# A Helical Minibinder Against an ESAT-6-like Protein

The starting design is a 73-residue minibinder that lays two helices along a largely helical ESAT-6-like protein. Helix 1 covers a stretch rich in aromatic side chains, while helix 2 follows a strip of aliphatic and small polar ones. All structures and binding outcomes here are computed predictions, not measurements.

Target sequence: MAGMEVGAGAFDFAISTVNGSSDNLTRNLNAIRGVIEGARGIWKGAAAATFQQLMTEWDQDVNNTIKALTEYVDKLNDMKRGYASTEEEAASRLKRTTSAGDYSGSF

Starting design: SNEDLQKVIDLDDETEEFAEVAEEAFKEIIELREEDDDDDVEELKEALALLKELESNISADKNAIKSIVEANQ

A model of the two together, with the target as the first chain:
């Protein structure tokens, strides 16, 4: 069970990395829009027209991907909370038992 | 899912291709017009700097996402 063997730090790393990627995609979208604006009237011809047409499709793909990443982060947060709760429940059960190391639930 | 993370990698690859196409076009225009001391040349140089920064950010993003994809396998 790979997900259950991953520590809380691994969830935090994945969450941070995916949120960072979402921010990067947003910046990349804005940067390319700025490039198109800066080249307006300067870069012309069939290549420029094709590039602008493809940018409309790409813009939509970026936004859809950012939405998917948001859902992925939500799932990681849910998994992180479940992992932390399971660890605290196990620790509480061990404290309640008077037998050293005799825990029948998670061991 | 890794499918969603793979979409990010594919998108970054596509964005990199777009940046390279624009970069080549801007370099050609700059080379042709630089002797004319054209104001448009300065705007394209600023746009070119944005494209180079974008390419660096794309490379870092792909590497970070790939590490998560590999860890999930």

Each new design is made from the best one so far, the template, and compared with it.

## The aromatic face and its flanks

Binder F26 rests against target V35, A39 and W43, while binder A64 just reaches target T17. What happens with F26L and A64I?

Predicted affinity falls sharply, and the binder can no longer be placed reliably. Leucine may fail to fill the ring's space, or isoleucine may crowd its neighbors.

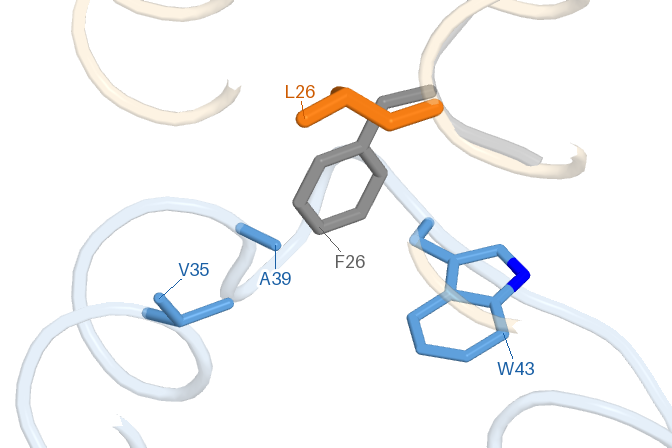
F26L overlaid on the template's pose, with the old side chain gray, the new one orange and target V35, A39 and W43 blue. Dashes in these pictures mark polar contacts in a single prediction; the discussion ignores those that don't recur across predictions.

Binder L5 meets target Y72, and binder A22 nestles against target W43 and F51. How do L5M and A22S fare?

Predicted binding is much weaker, with no dependable arrangement of the chains. Burying a hydroxyl between aromatic rings could be costly, as could methionine's flexibility.

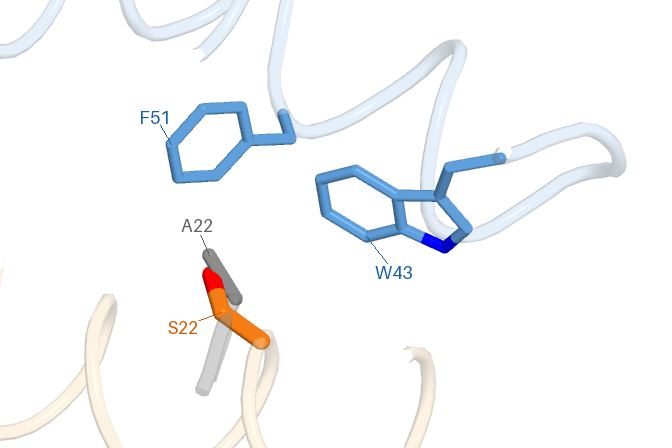
A22S overlaid on the template's pose, beside target W43 and F51.

Binder I58 grazes target N28, and binder D61 hydrogen-bonds to target S21. What should we expect from I58V and D61N?

The pair is computed to be highly unfavorable. Both substitutions are conservative, and without a trustworthy complex, contacts cannot explain the loss.

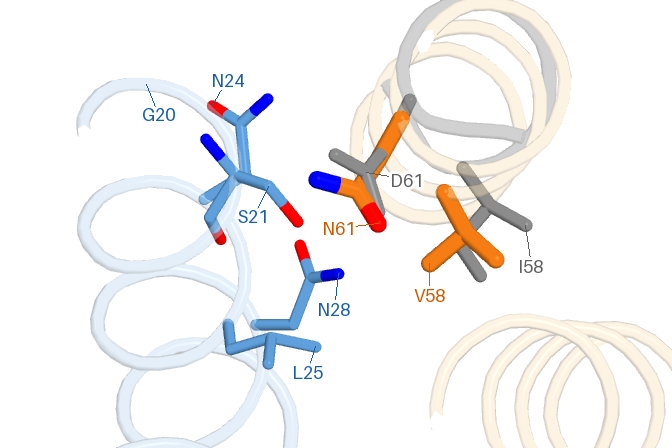
D61N and I58V overlaid on the template's pose, near target S21, N24 and N28.

Binder F18 sits among target F51, L54, M55 and W58. What if F18Y is paired with F26M, replacing the ring beside target V35, A39 and W43?

This is predicted to weaken binding greatly, leaving the binder's position uncertain. Tyrosine's hydroxyl may lack a partner in this greasy pocket, and methionine may be a poor stand-in for a flat ring.

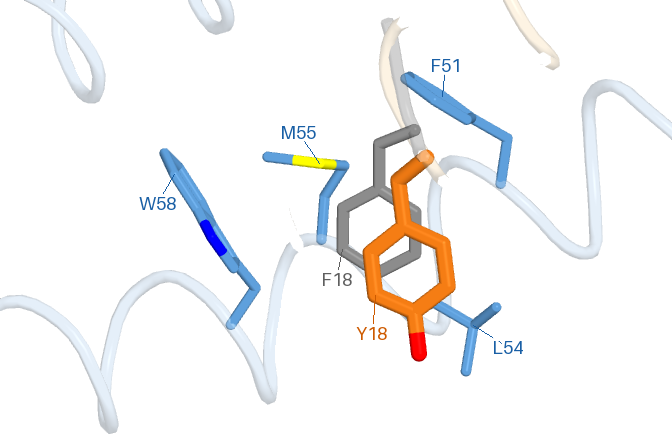
F18Y overlaid on the template's pose, among target F51, L54, M55 and W58.

## Helix 2 and the ends of the interface

Binder L50 leans on target V35, and binder I58 has its light touch on target N28. Where do L50I and I58V take us?

Predicted affinity rises substantially, and this design becomes the template. Binder I50 still meets target V35, while V58 brushes target N24 and N28. Elsewhere, binder I29, E43 and A47 gain contacts with target I42, G38 and V35, respectively. The pair may let the helices settle more snugly, though neither substitution can claim the credit alone.

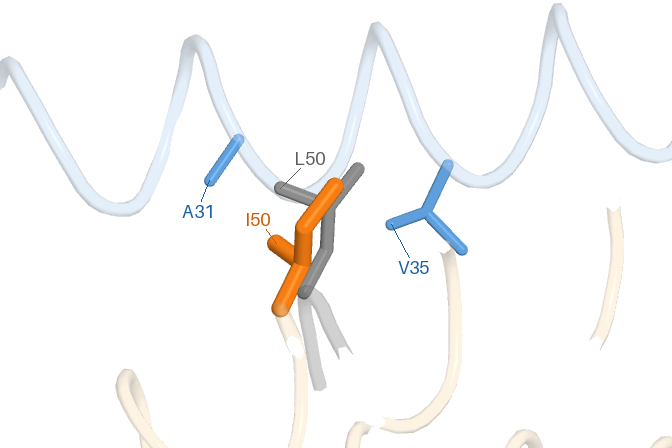
L50I beside target A31 and V35.

Binder I68 lies across target F13, A14 and T17, the last of which binder A64 also skims. What comes of A64I with I68Q?

Predicted binding is far weaker, and no convincing complex emerges. Polar glutamine probably covers this mostly nonpolar patch poorly, although added bulk at position 64 may also matter.

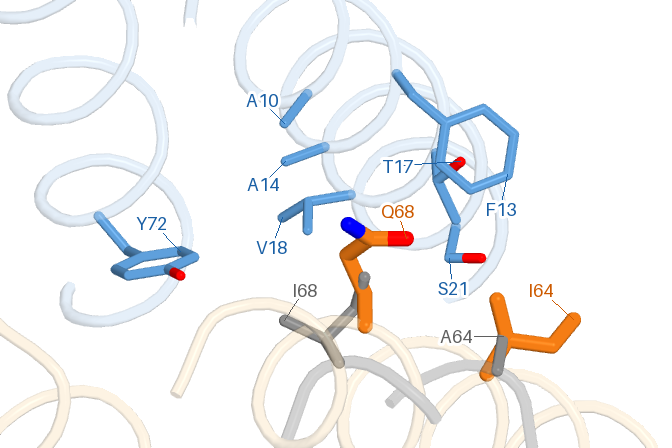
I68Q and A64I near target F13, A14, T17 and S21.

Binder L11 fits among target L25, D61, V62 and T65, and binder V21 touches target F51. How does the interface respond to L11F and V21L?

The substitutions are computed to be strongly unfavorable, and the docking becomes unreliable. Both add volume, suggesting that at least one site is already full.

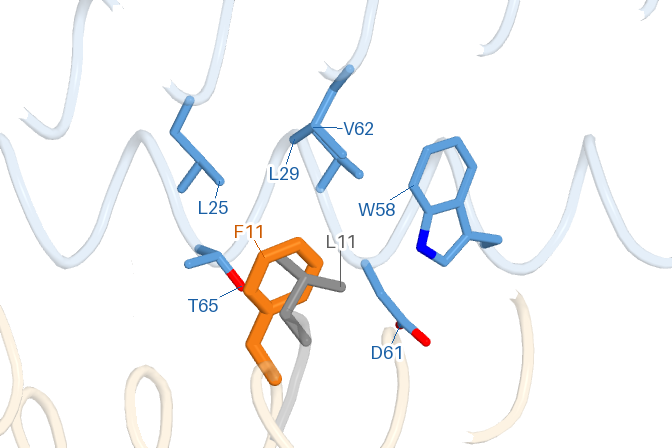
L11F among target L25, W58, V62 and T65.

Binder I29 contacts target loop residues I42 and W43, while binder N72 hydrogen-bonds to target Y72. What do I29Y and N72W do?

Predicted affinity falls steeply. Binder Y29 keeps both contacts and adds a hydrogen bond to the backbone of target I42. Binder W72 trades the old hydrogen bond for contact with target M4, F11, A14 and L76, and binder D61 loses touch with target N24. The new contacts may not repay the disturbed polar ones.

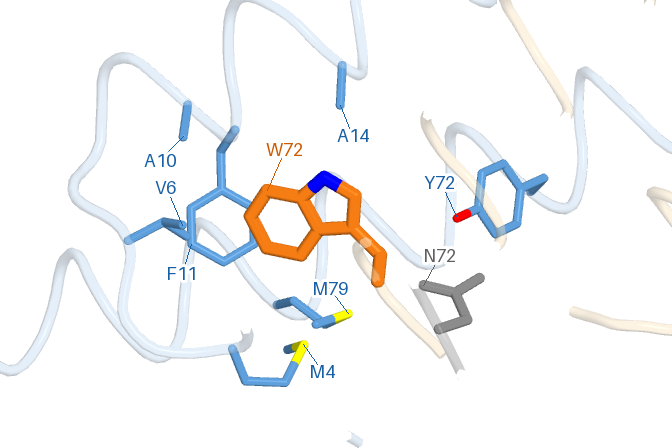
N72W near target M4, F11, A14 and Y72, with the old binder overlaid on the new pose.

Binder L51 presses on target V35, and binder I68 covers target F13, A14 and T17. What about L51S with I68L?

The pair is predicted to weaken binding severely, with no clear placement for the binder. Serine plausibly leaves a nonpolar surface uncovered, and leucine may not reproduce isoleucine's shape.

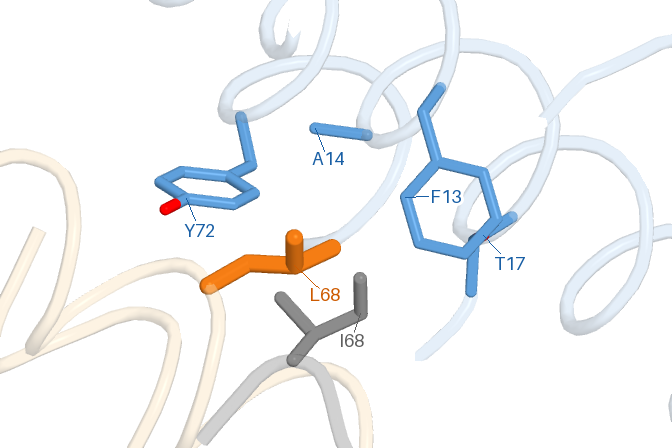
I68L beside target F13, A14, T17 and Y72.

## Around target F51, V35 and S21

Binder F18 occupies the pocket of target F51, L54, M55 and W58, and binder A47 touches target V35. Which way do F18L and A47D move things?

Predicted binding is stronger, and both substitutions join the template. Binder L18 gives up target M55 but keeps the other pocket contacts, while D47 stays against target V35. Leucine may fit more easily while remaining nonpolar. The contacts show no obvious benefit from aspartate, and the two effects cannot be separated.

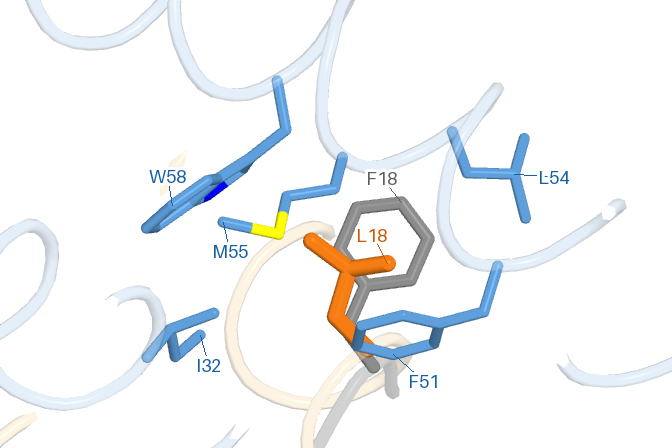
F18L among target F51, L54, M55 and W58.

Binder D4 lies at the fringe of target A68, L69 and Y72, while binder D61 hydrogen-bonds to target S21 and touches N24. What follows from D4H and D61N?

Predicted affinity is essentially unchanged, so the template stays. Binder H4 settles against target A68 and Y72 and hydrogen-bonds to target E71, and binder V8 gains target T65, all without net benefit. Binder N61 preserves the old contacts, which suggests that the bond to target S21 needs no charge.

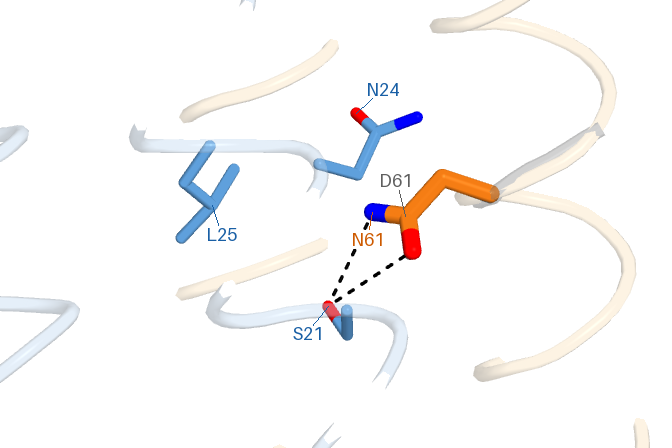
D61N beside target S21, N24 and L25.

Binder A22 faces target W43 and F51, and binder N57 only skirts target N24. How are A22W and N57Q received?

They are computed to be very unfavorable, and the model cannot seat the binder with confidence. Tryptophan in place of a methyl group is the likelier culprit, since it could wedge the chains apart.

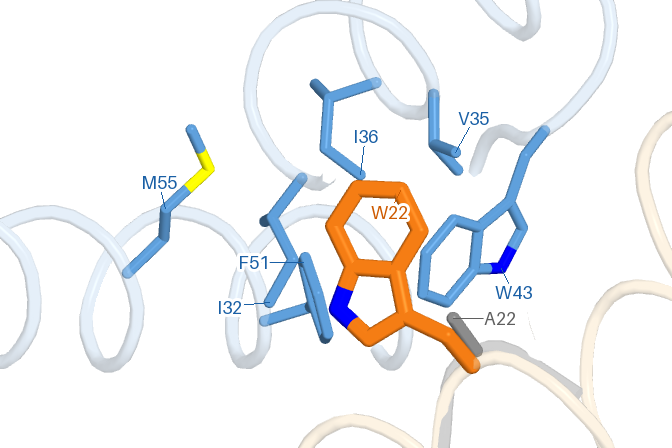
A22W overlaid on the template's pose, near target I36, W43, F51 and M55.

Binder V21 rests on target F51, and binder D47 on target V35. What if V21K accompanies the reversion D47A?

Predicted affinity falls a long way, and the bound geometry is unclear. Earlier templates docked well with alanine at 47, so suspicion leans toward lysine's charge beside a hydrophobic patch.

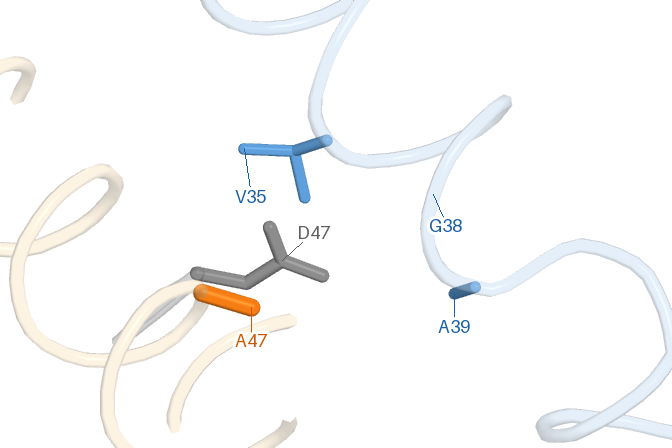
D47A overlaid on the template's pose, near target V35, G38 and A39.

## The helix 2 strip and the patch at target W43

Binder L54 lies against target N28 and I32, while binder A71 scarcely reaches target M4. What results from L54P and A71W?

Predicted binding is much weaker. Binder P54 keeps its neighbors and W71 meets target A10, F11 and A14, but the whole binder shifts. Despite some new contacts on helix 1, binder L5, L11 and E14 lose target Y72, L25 and W58, respectively. Proline may distort helix 2, or tryptophan may push its end aside.

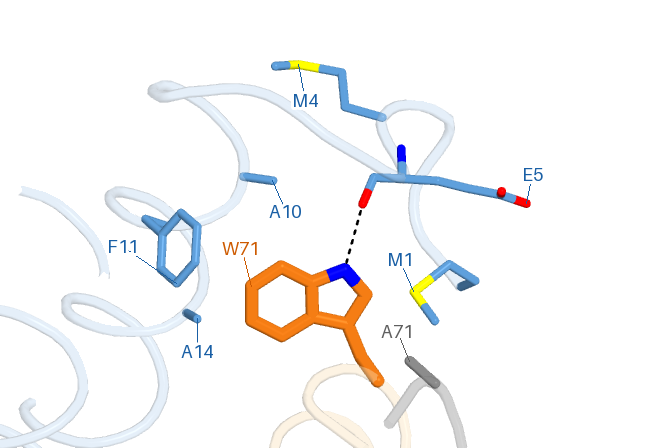
A71W near target M4, A10, F11 and A14.

With binder A22 against target W43 and F51, and binder D47 against target V35, how do A22F and D47A turn out?

They are predicted to weaken binding considerably. Binder A47 retains target V35, and F22 adds target I36 and M55 to alanine's contacts. However, binder L18 loses target F51 and binder D61 loses target N24, so the ring may gain its contacts at the expense of the wider fit.

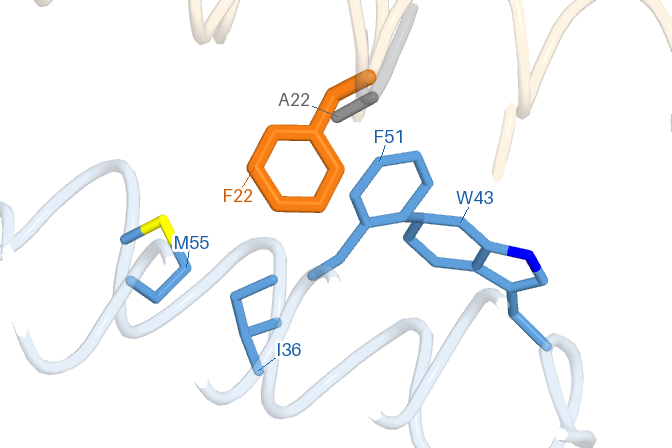
A22F among target I36, W43, F51 and M55.

Binder A22 and A25 both touch target W43, and A22 also meets target F51. What is the effect of A22M and A25W?

Predicted affinity falls, though less drastically. Both positions keep their partners, with M22 adding target I32 and W25 adding target A47. Binder L18 regains target M55, but binder D61 again loses target N24. Extra bulk here may alter how the rest of the binder sits.

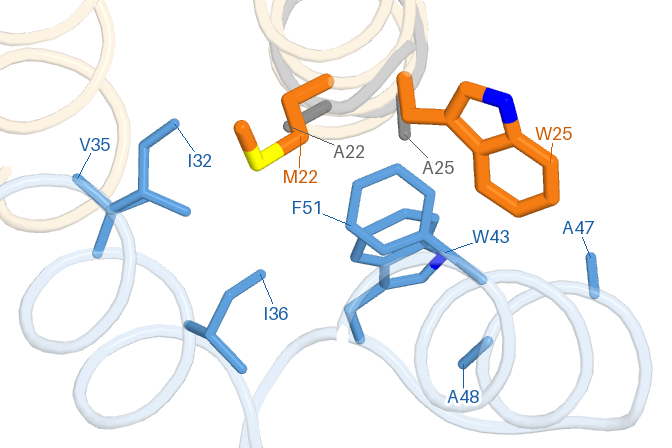
A22M and A25W near target I32, W43, A47 and F51.

## The whole interface

The best design carries F18L, A47D, L50I and I58V, and its predicted binding is far stronger than the starting design's, with a confidently modelled interface.

Final sequence: SNEDLQKVIDLDDETEELAEVAEEAFKEIIELREEDDDDDVEELKEDLAILKELESNVSADKNAIKSIVEANQ

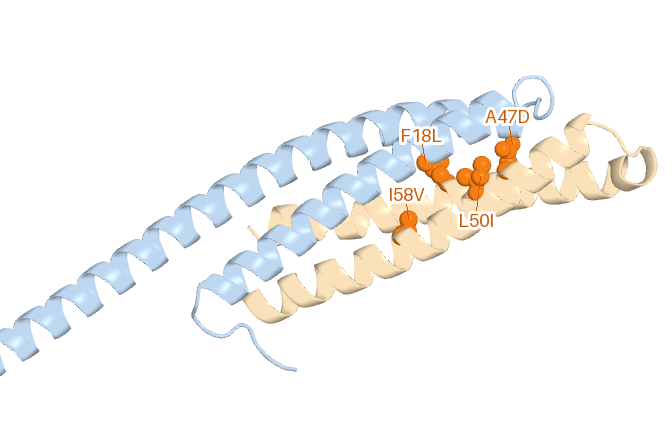
The final complex, with the target pale blue, the binder pale orange and side chains that differ from the start as orange spheres.

What, then, does this target want? On binder helix 1, the predictions favor nonpolar side chains sized to their sites: leucine at 11 and 18, valine at 21, alanine at 22 and 25, and phenylalanine at 26. Together these cover target V62, W58, F51 and W43. On helix 2, they favor I50 and L51 against target V35, L54 against target I32, and I68 against target A14 and T17. Binder T15, D61 and N72 supply hydrogen bonds to target W58, S21 and Y72, respectively.

Because the substitutions come in pairs, single-position lessons remain inferences. Still, the predictions argue against bulk at binder positions 11 and 22, polar groups at 18, 21, 22, 51 or 68, loss of the ring at 26, proline within helix 2, and tryptophan near its end. They favor a close fit along both helices over large side chains that merely add contacts.